# Fitting a nanobody to a DUF2019 domain

How can a binder cover greasy side chains while satisfying the charged and polar groups around them? That is the problem posed by this mostly helical site on a DUF2019 domain-containing protein from Eubacteriales. Burying nonpolar surface pays, but taking water from a charge is costly unless a partner replaces it.

Target sequence: MEQVQRLIEEFITACMRLQESEEAGDYKTTNLQYDKLKKIRANLRTIGKHAFEEIIPLISNENIYVRYNAAFSIIPIEPEKARNTLNEIANSRGIIAFTSKMTLQEWDNGNLKFD

Starting binder, a 112-residue nanobody: EVQLVESGGGLVQAGGSLRLSCVASGILIYNRALAWYRQPPGNERDWVATIGDDPPHYADSVKGRFTVSRDNAKNTLYLQMNSLEPEDTATYYCWDLQNYIWGQGTLVTVSS

Predicted structure:
């Protein structure tokens, strides 16, 4: 429980840093934060389904990068919620809207692979 | 660390051709969904092409003129751009959709 809470806090922090680095054009930091998010998802899966499901409420977070990464993460377990959230983000502005559009497009094309 | 590095951009006249490369390190590109996108000066990013396990998919604006391919031995993604038009002027990026890894881009300028 304590470990899961720490991982969720790290998830949120990584998303906020991701937004900062992406808006600054800092591709090195952006790539590092996406890698960190991948590792956080893997750790949550290792703990168990209940731990991974703690990502689900983050689709309602105030930060759009938190919402995007949460929606992406939960595609395998809550696909309808993920799609709705990704569509809302895709209708916004900036790089994250483009990223969300690409995620939806490649999901529909069968090109996304989930661990 | 996983890195994607684009190259092959430059100045070309309309009707010309260029071949862009995206060299991956830290991962194997085998069986990954990789994409090309572009950002025209002062405009939003546009999707160009994606290659995954299935045959490649292309944006309508480039279909028939651009070809995406990969060379697993060189761990490299290619974009062959033929019949280039001034509207193709943009910074071109490769992207690993599964790991969300972005390259730094390579500039293509197509003059009249």
């Amino acid at each position: 429980m304590e470990q899961v809470q720490r991982l969720i806090e790290e998830f949120i922090t990584a998303c906020m840093r991701l937004q900062e680095s992406e808006e600054a054009g800092d591709y090195k930091t952006t790539n590092l934060q996406y890698d960190k998010l991948k590792k956080i998802r893997a750790n949550l899966r290792t703990i168990g389904k209940h731990a991974f499901e703690e990502i689900i409420p983050l689709i309602s977070n105030e930060n759009i990068y938190v919402r995007y990464n949460a929606a992406f993460s939960i595609i395998p377990i809550e696909p309808e919620k993920a799609r709705n959230t990704l569509n809302e983000i895709a209708n916004s502005r900036g790089i994250i809207a483009f990223t969300s559009k690409m995620t939806l497009q490649e999901w529909d094309n069968g090109n996304l692979k989930f661990d | 660390e996983v890195q994607l590095v684009e190259s092959g951009g430059g100045l070309v006249q309309a009707g010309g051709s260029l071949r862009l490369s995206c060299v991956a390190s830290g991962i194997l590109i085998y069986n990954r969904a990789l994409a090309w996108y572009r950002q025209p000066p002062g405009n939003e990013r546009d999707w160009v092409a994606t290659i995954g396990d299935d045959p490649p998919h292309y944006a309508d604006s480039v279909k028939g003129r651009f070809t995406v391919s990969r060379d697993n031995a060189k761990n490299t993604l290619y974009l062959q751009m033929n019949s280039l038009e001034p509207e193709d002027t943009a910074t071109y990026y490769c992207w690993d959709l599964q790991n969300y890894i972005w390259g730094q881009g390579t500039l293509v300028t197509v003059s009249s």

All structures and effects here come from computation, not experiment. Residues are numbered sequentially along each chain, without antibody conventions. Each variant is built on, and compared with, the working design, meaning the best so far.

At the start, the binder's framework covers target Phe98 and Tyr27, while its CDR3 loop reaches target Tyr34, Lys38, Met102 and Glu106.

## A33Y

What does A33Y do to the binder's predicted affinity?

It lowers it, and the mutation is dropped. Ala33, in CDR1, rests against target Asn111. With tyrosine, no reliable bound arrangement emerges. The ring may be hard to accommodate, but there are no contacts to confirm that.

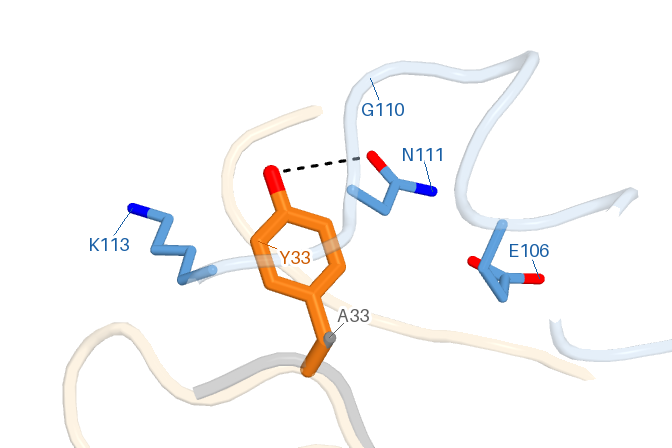
A33Y near target Glu106, Asn111 and Lys113, with the old side chain gray, the new one orange and target residues blue. These views use one predicted model apiece and draw its polar contacts as dashes; some don't hold up in repeat predictions, and the text doesn't count them.

## R32N

Is R32N predicted to be beneficial, detrimental or neutral?

Beneficial, and it enters the working design. Neither arginine nor asparagine at this CDR1 position touches the target consistently, though binder Leu97 gains contact with target Met102. The effect may be indirect, through how the loops settle.

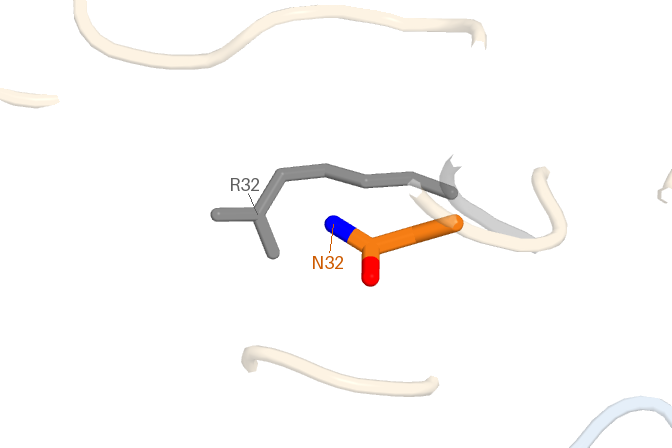
R32N, with no target residue close enough to draw.

## A33G

Would A33G be expected to tighten or loosen the grip on the target?

Loosen it, so alanine stays. Glycine removes the methyl group that meets target Asn111, and the complex cannot be modelled with confidence. In this version of the binder, lost contact or extra backbone freedom could be responsible.

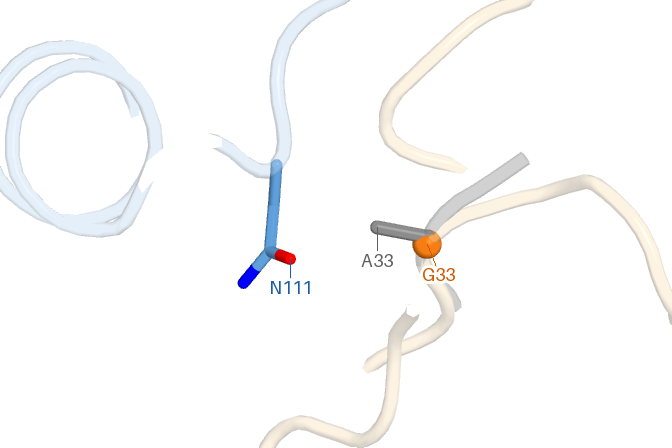
A33G beside target Asn111.

## Y100K

By the computed estimate, does Y100K strengthen, weaken or preserve binding?

It strengthens binding, and lysine is kept. Tyr100 in CDR3 lies against target Tyr34, Tyr68 and Phe72 and hydrogen-bonds to Tyr68. Lysine retains contact with both tyrosines but gives up Phe72 and the bond. Meanwhile binder Trp95 shifts from target Thr99 to Tyr34, and binder Ala33 from Asn111 to Glu106.

Lysine's flexible hydrocarbon stem can lie along aromatic rings, which perhaps lets the whole binder seat better.

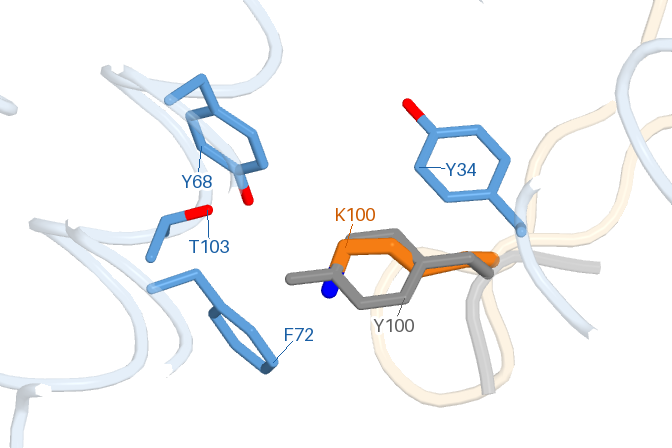
Y100K among target Tyr34, Tyr68, Phe72 and Thr103.

## A33H

How does predicted affinity respond to A33H?

It falls sharply, and histidine is discarded. Binder Ala33 now sits against target Glu106. Histidine could in principle hydrogen-bond to that carboxylate, yet no trustworthy complex results. As with tyrosine, a rigid ring may fit poorly.

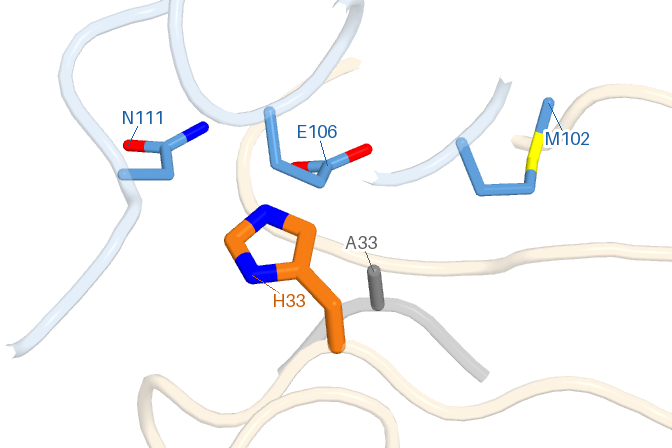
A33H near target Met102, Glu106 and Asn111.

## D53L and L97V

Which label suits D53L with L97V in the prediction: beneficial, detrimental or neutral?

Strongly detrimental, so neither is kept. In CDR2, Asp53 only grazes target Asn111, whereas Leu53 hydrogen-bonds to it through the backbone. In CDR3, Leu97 spans target Met102 and Glu106, but the shorter valine reaches only Glu106. Binder Thr50 also loses Met102.

Uncovering the greasy methionine is a plausible cost, although the two mutations cannot be judged separately.

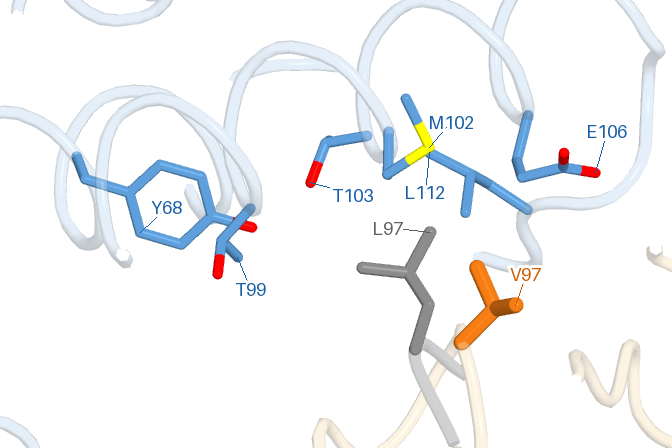
L97V amid target Thr99, Met102, Thr103, Glu106 and Leu112.

## L28T and I29F

Would L28T with I29F tighten or loosen the modelled grip?

Tighten it, and both are carried forward. Neither CDR1 position makes lasting contact with the target before or after, and binder Thr50 loses its hold on target Met102. The contacts do not explain the gain, which may involve loop shape.

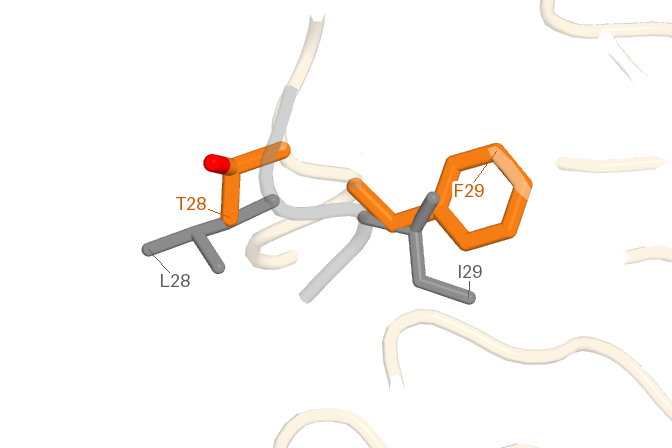
L28T and I29F, with no target residue within drawing range.

## N99I

What is the best estimate of N99I's effect on binding?

It weakens predicted binding greatly, so asparagine remains. The backbone of Asn99 in CDR3 hydrogen-bonds to target Lys38, and with isoleucine no dependable binding position is found. Isoleucine has the same backbone groups, but its branched, nonpolar side chain may disfavor the loop shape that presents them.

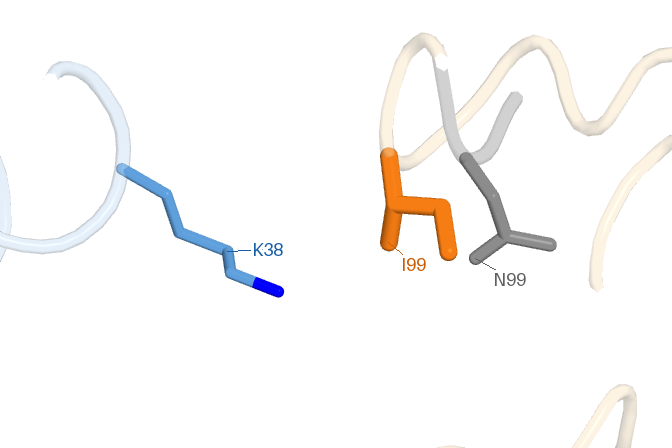
N99I beside target Lys38.

## N32W and T50P

What do N32W and T50P together do to computed affinity?

They lower it steeply and are set aside. Trp32 in CDR1, like asparagine, finds no stable partner. Pro50 in CDR2 presses on target Met102, which threonine only brushes, but binder Trp95 loses that methionine. Hydrogen bonds from binder Asp53 and Asp54 to target Asn111 and Asn109, respectively, also disappear.

Proline lacks a backbone NH and may distort CDR2, though the tryptophan could share the blame.

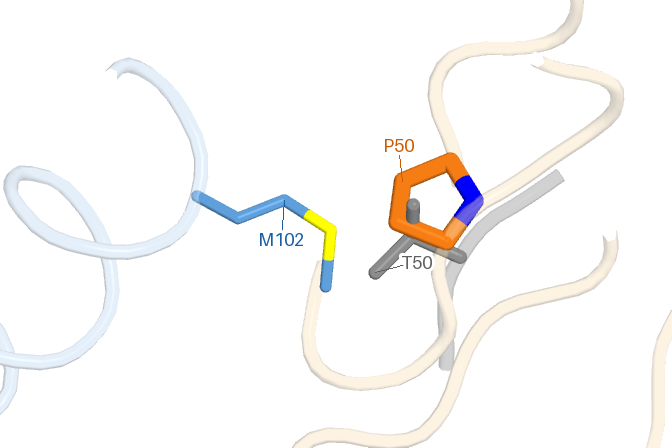
T50P beside target Met102.

## F29I

Does the prediction rate F29I as beneficial, detrimental or neutral?

Neutral, and phenylalanine stays. Neither side chain engages the target steadily from this CDR1 position. Since restoring isoleucine alone changes little, L28T probably supplied most of the earlier pair's benefit.

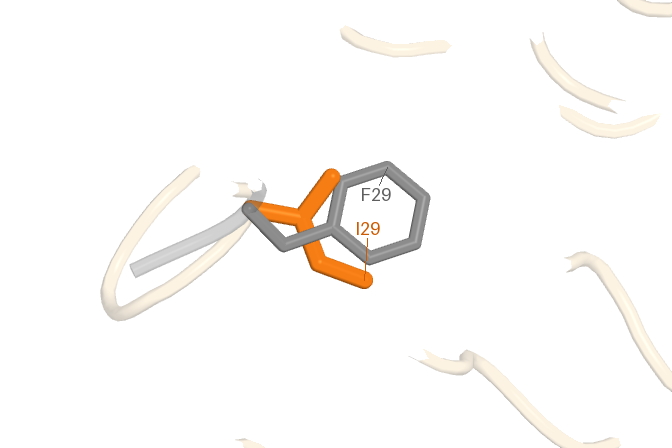
F29I, with no target residue near enough to show.

## A33L

Is A33L expected to tighten or loosen the binder's hold?

Loosen it, and the working design is unchanged. Leucine keeps alanine's contact with target Glu106 and adds Asn111. However, binder Ala35 parts from target Met102, and binder Asn99 loses its backbone bond to target Lys38. The branched side chain seems to gain a local contact by displacing the binder elsewhere.

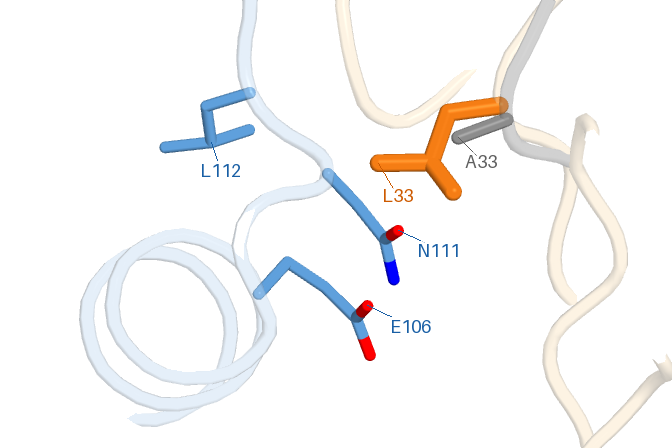
A33L near target Glu106, Asn111 and Leu112, with the old binder laid onto the new pose.

## D54Y

Is D54Y estimated to strengthen, weaken or preserve binding?

Strengthen it, and tyrosine joins the working design. Asp54 in CDR2 hydrogen-bonds to target Asn109. Tyrosine instead leans on target Gln105 and hydrogen-bonds to Glu106, while binder Asp53 releases target Asn111. Replacing a negative charge with a hydrogen-bond donor plausibly suits the neighborhood of a glutamate.

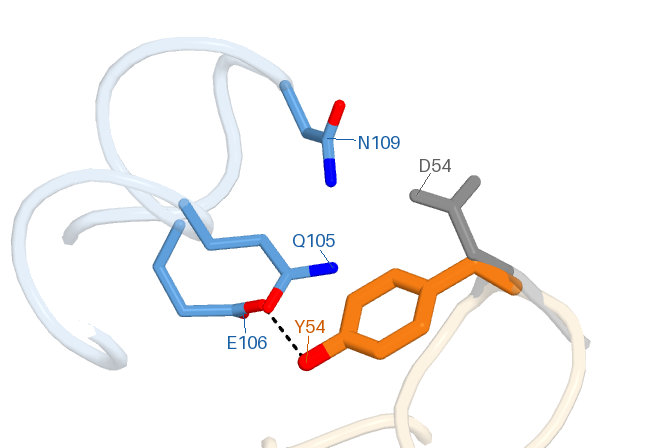
D54Y with target Gln105, Glu106 and Asn109.

## G52R, L97F and Q98D

What happens to predicted affinity with G52R, L97F and Q98D?

It rises, and all three are kept. Gly52 in CDR2 has no regular partner, whereas arginine forms a salt bridge with target Glu106 and touches Asn111, though it comes near the like-charged Lys113. In CDR3, Phe97 extends leucine's coverage of target Met102 and Glu106 to Thr103 and Leu112. Asp98 trades glutamine's hydrogen bond to the Lys113 backbone for a salt bridge with its side chain.

Elsewhere, binder Asn32 bonds to target Lys113 and binder Glu44 pairs with target Arg93, while binder Tyr54 leaves target Gln105. Matched charges around a larger buried surface could explain the gain, but no single mutation can be credited.

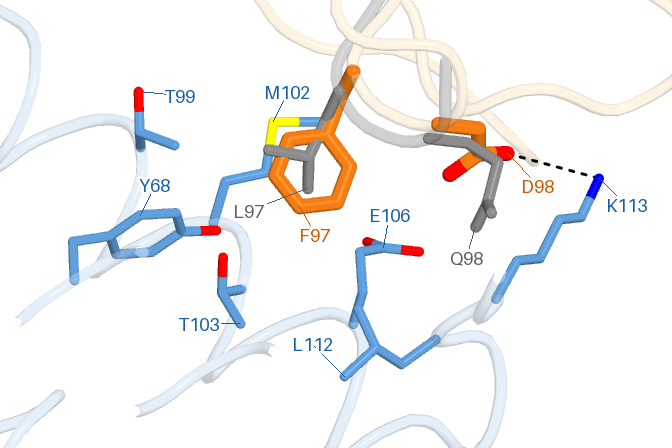
L97F and Q98D with target Met102, Thr103, Glu106, Leu112 and Lys113.

## A33M

Is the computed effect of A33M beneficial, detrimental or neutral?

Neutral, so it is not adopted. Binder Ala33 now only skims target Met102 and Glu106, and methionine makes fuller contact with Glu106. Its unbranched chain may adapt more readily than leucine or a ring, though the surrounding interface has also changed.

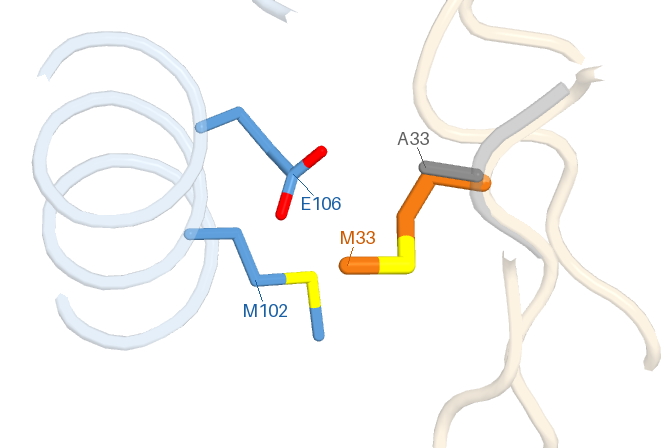
A33M near target Met102 and Glu106.

## A33G in the current working design

Would A33G now tighten or loosen the predicted grip?

Neither, likely, and alanine is retained. Glycine still grazes target Met102, while binder Arg52 settles against target Glu106. The same mutation was unfavorable earlier, so the remodelled interface apparently depends less on alanine here.

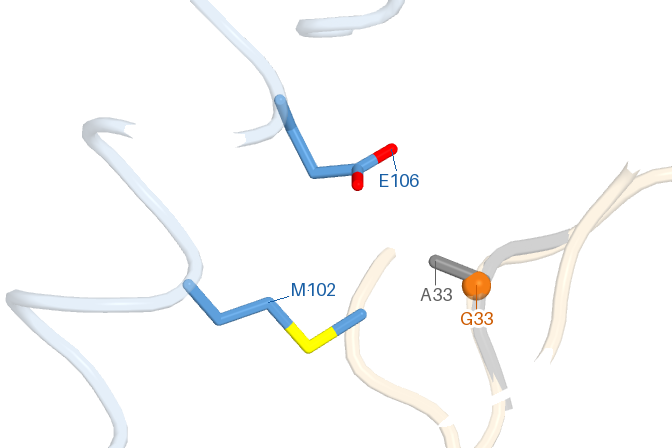
A33G with target Met102 and Glu106.

## N31F, W95R and F97T

By the same kind of estimate, do N31F, W95R and F97T strengthen, weaken or preserve binding?

They weaken it greatly, and none is kept. In CDR1, Phe31 merely brushes target Lys113, as asparagine does. In CDR3, Arg95 abandons tryptophan's contact with target Tyr34 for a salt bridge to Glu22 and a hydrogen bond to Thr99. Thr97 keeps target Met102 but loses Thr103, Glu106 and Leu112. The binder's links to target Arg93 and Lys38 also break.

The new polar bonds probably cannot repay the loss of two aromatic surfaces, though individual costs are unresolved.

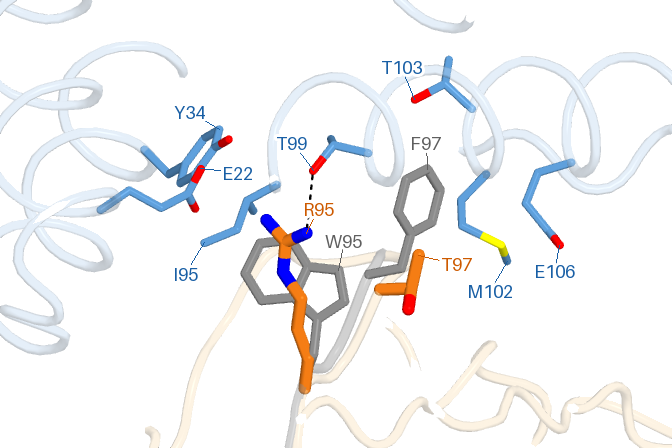
F97T and W95R with target Glu22, Tyr34, Thr99, Met102, Thr103 and Glu106.

## H57N

What does H57N do to modelled affinity?

Nothing meaningful, so histidine stays. Either residue at this CDR2 position has only glancing contact with target Gln105, which probably leaves little to gain or lose.

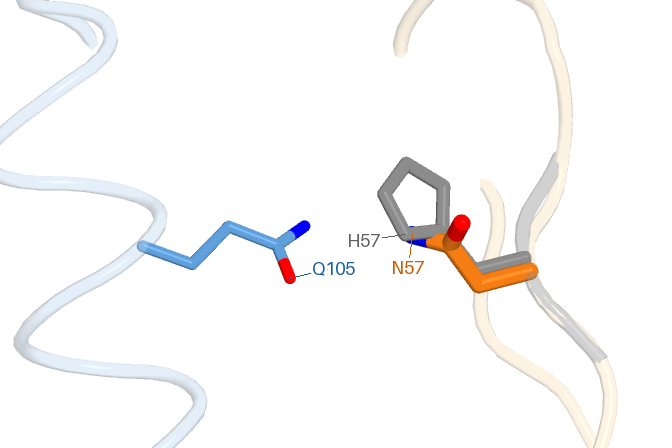
H57N beside target Gln105.

## L34E

Which label does the prediction give L34E: beneficial, detrimental or neutral?

Neutral, and leucine is retained. Neither side chain reaches the target consistently from CDR1. The backbone of binder Asn31 gains a hydrogen bond to target Lys113, without evident benefit. This says little about whether the nanobody's fold would tolerate the charge.

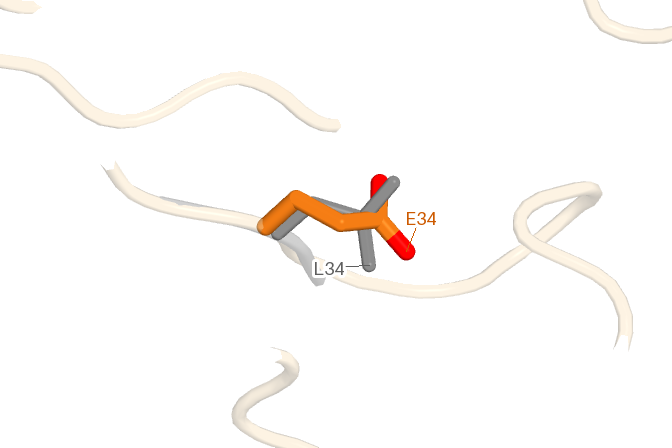
L34E, with no target residue close enough to appear.

## The resulting design

The best design carries L28T, I29F, R32N, G52R, D54Y, L97F, Q98D and Y100K. It is predicted to bind far better than the starting nanobody, with a confidently modelled interface.

Final sequence: EVQLVESGGGLVQAGGSLRLSCVASGITFYNNALAWYRQPPGNERDWVATIRDYPPHYADSVKGRFTVSRDNAKNTLYLQMNSLEPEDTATYYCWDFDNKIWGQGTLVTVSS

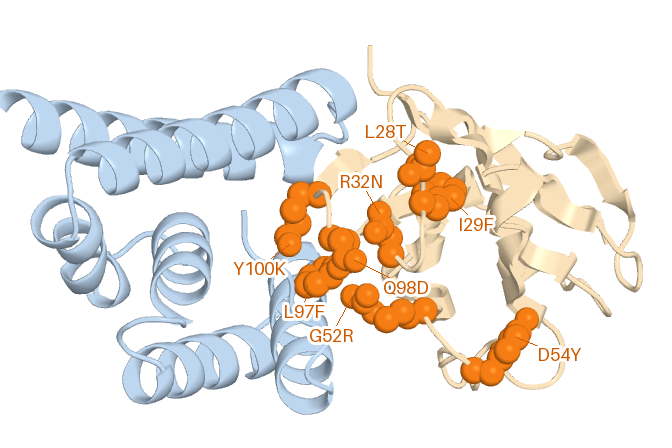
The whole final complex, with the target pale blue, the binder pale orange and side chains that differ from the start as orange spheres.

## What does this target want from a binder?

The predictions favor aromatic cover across the helices. Binder Phe97 spans target Met102, Thr103, Glu106 and Leu112, while binder Trp95 and the flexible Lys100 meet target Tyr34. From the framework, Tyr37 and Trp47 cover target Phe98, and Trp102 lies against target Glu22, Thr30 and Ile95.

Around that surface, they favor matched polar partners: binder Arg52 for target Glu106, Asp98 and Asn32 for target Lys113, Glu44 for target Arg93, and the Asn99 backbone for target Lys38. They also prefer tyrosine to aspartate at binder position 54.

They disfavor rings or leucine at binder position 33, where alanine is a dependable choice, and isoleucine at 99. Combinations that shrink residue 97, replace Trp95 or put proline at 50 also fare badly, although those mutations were never tried alone.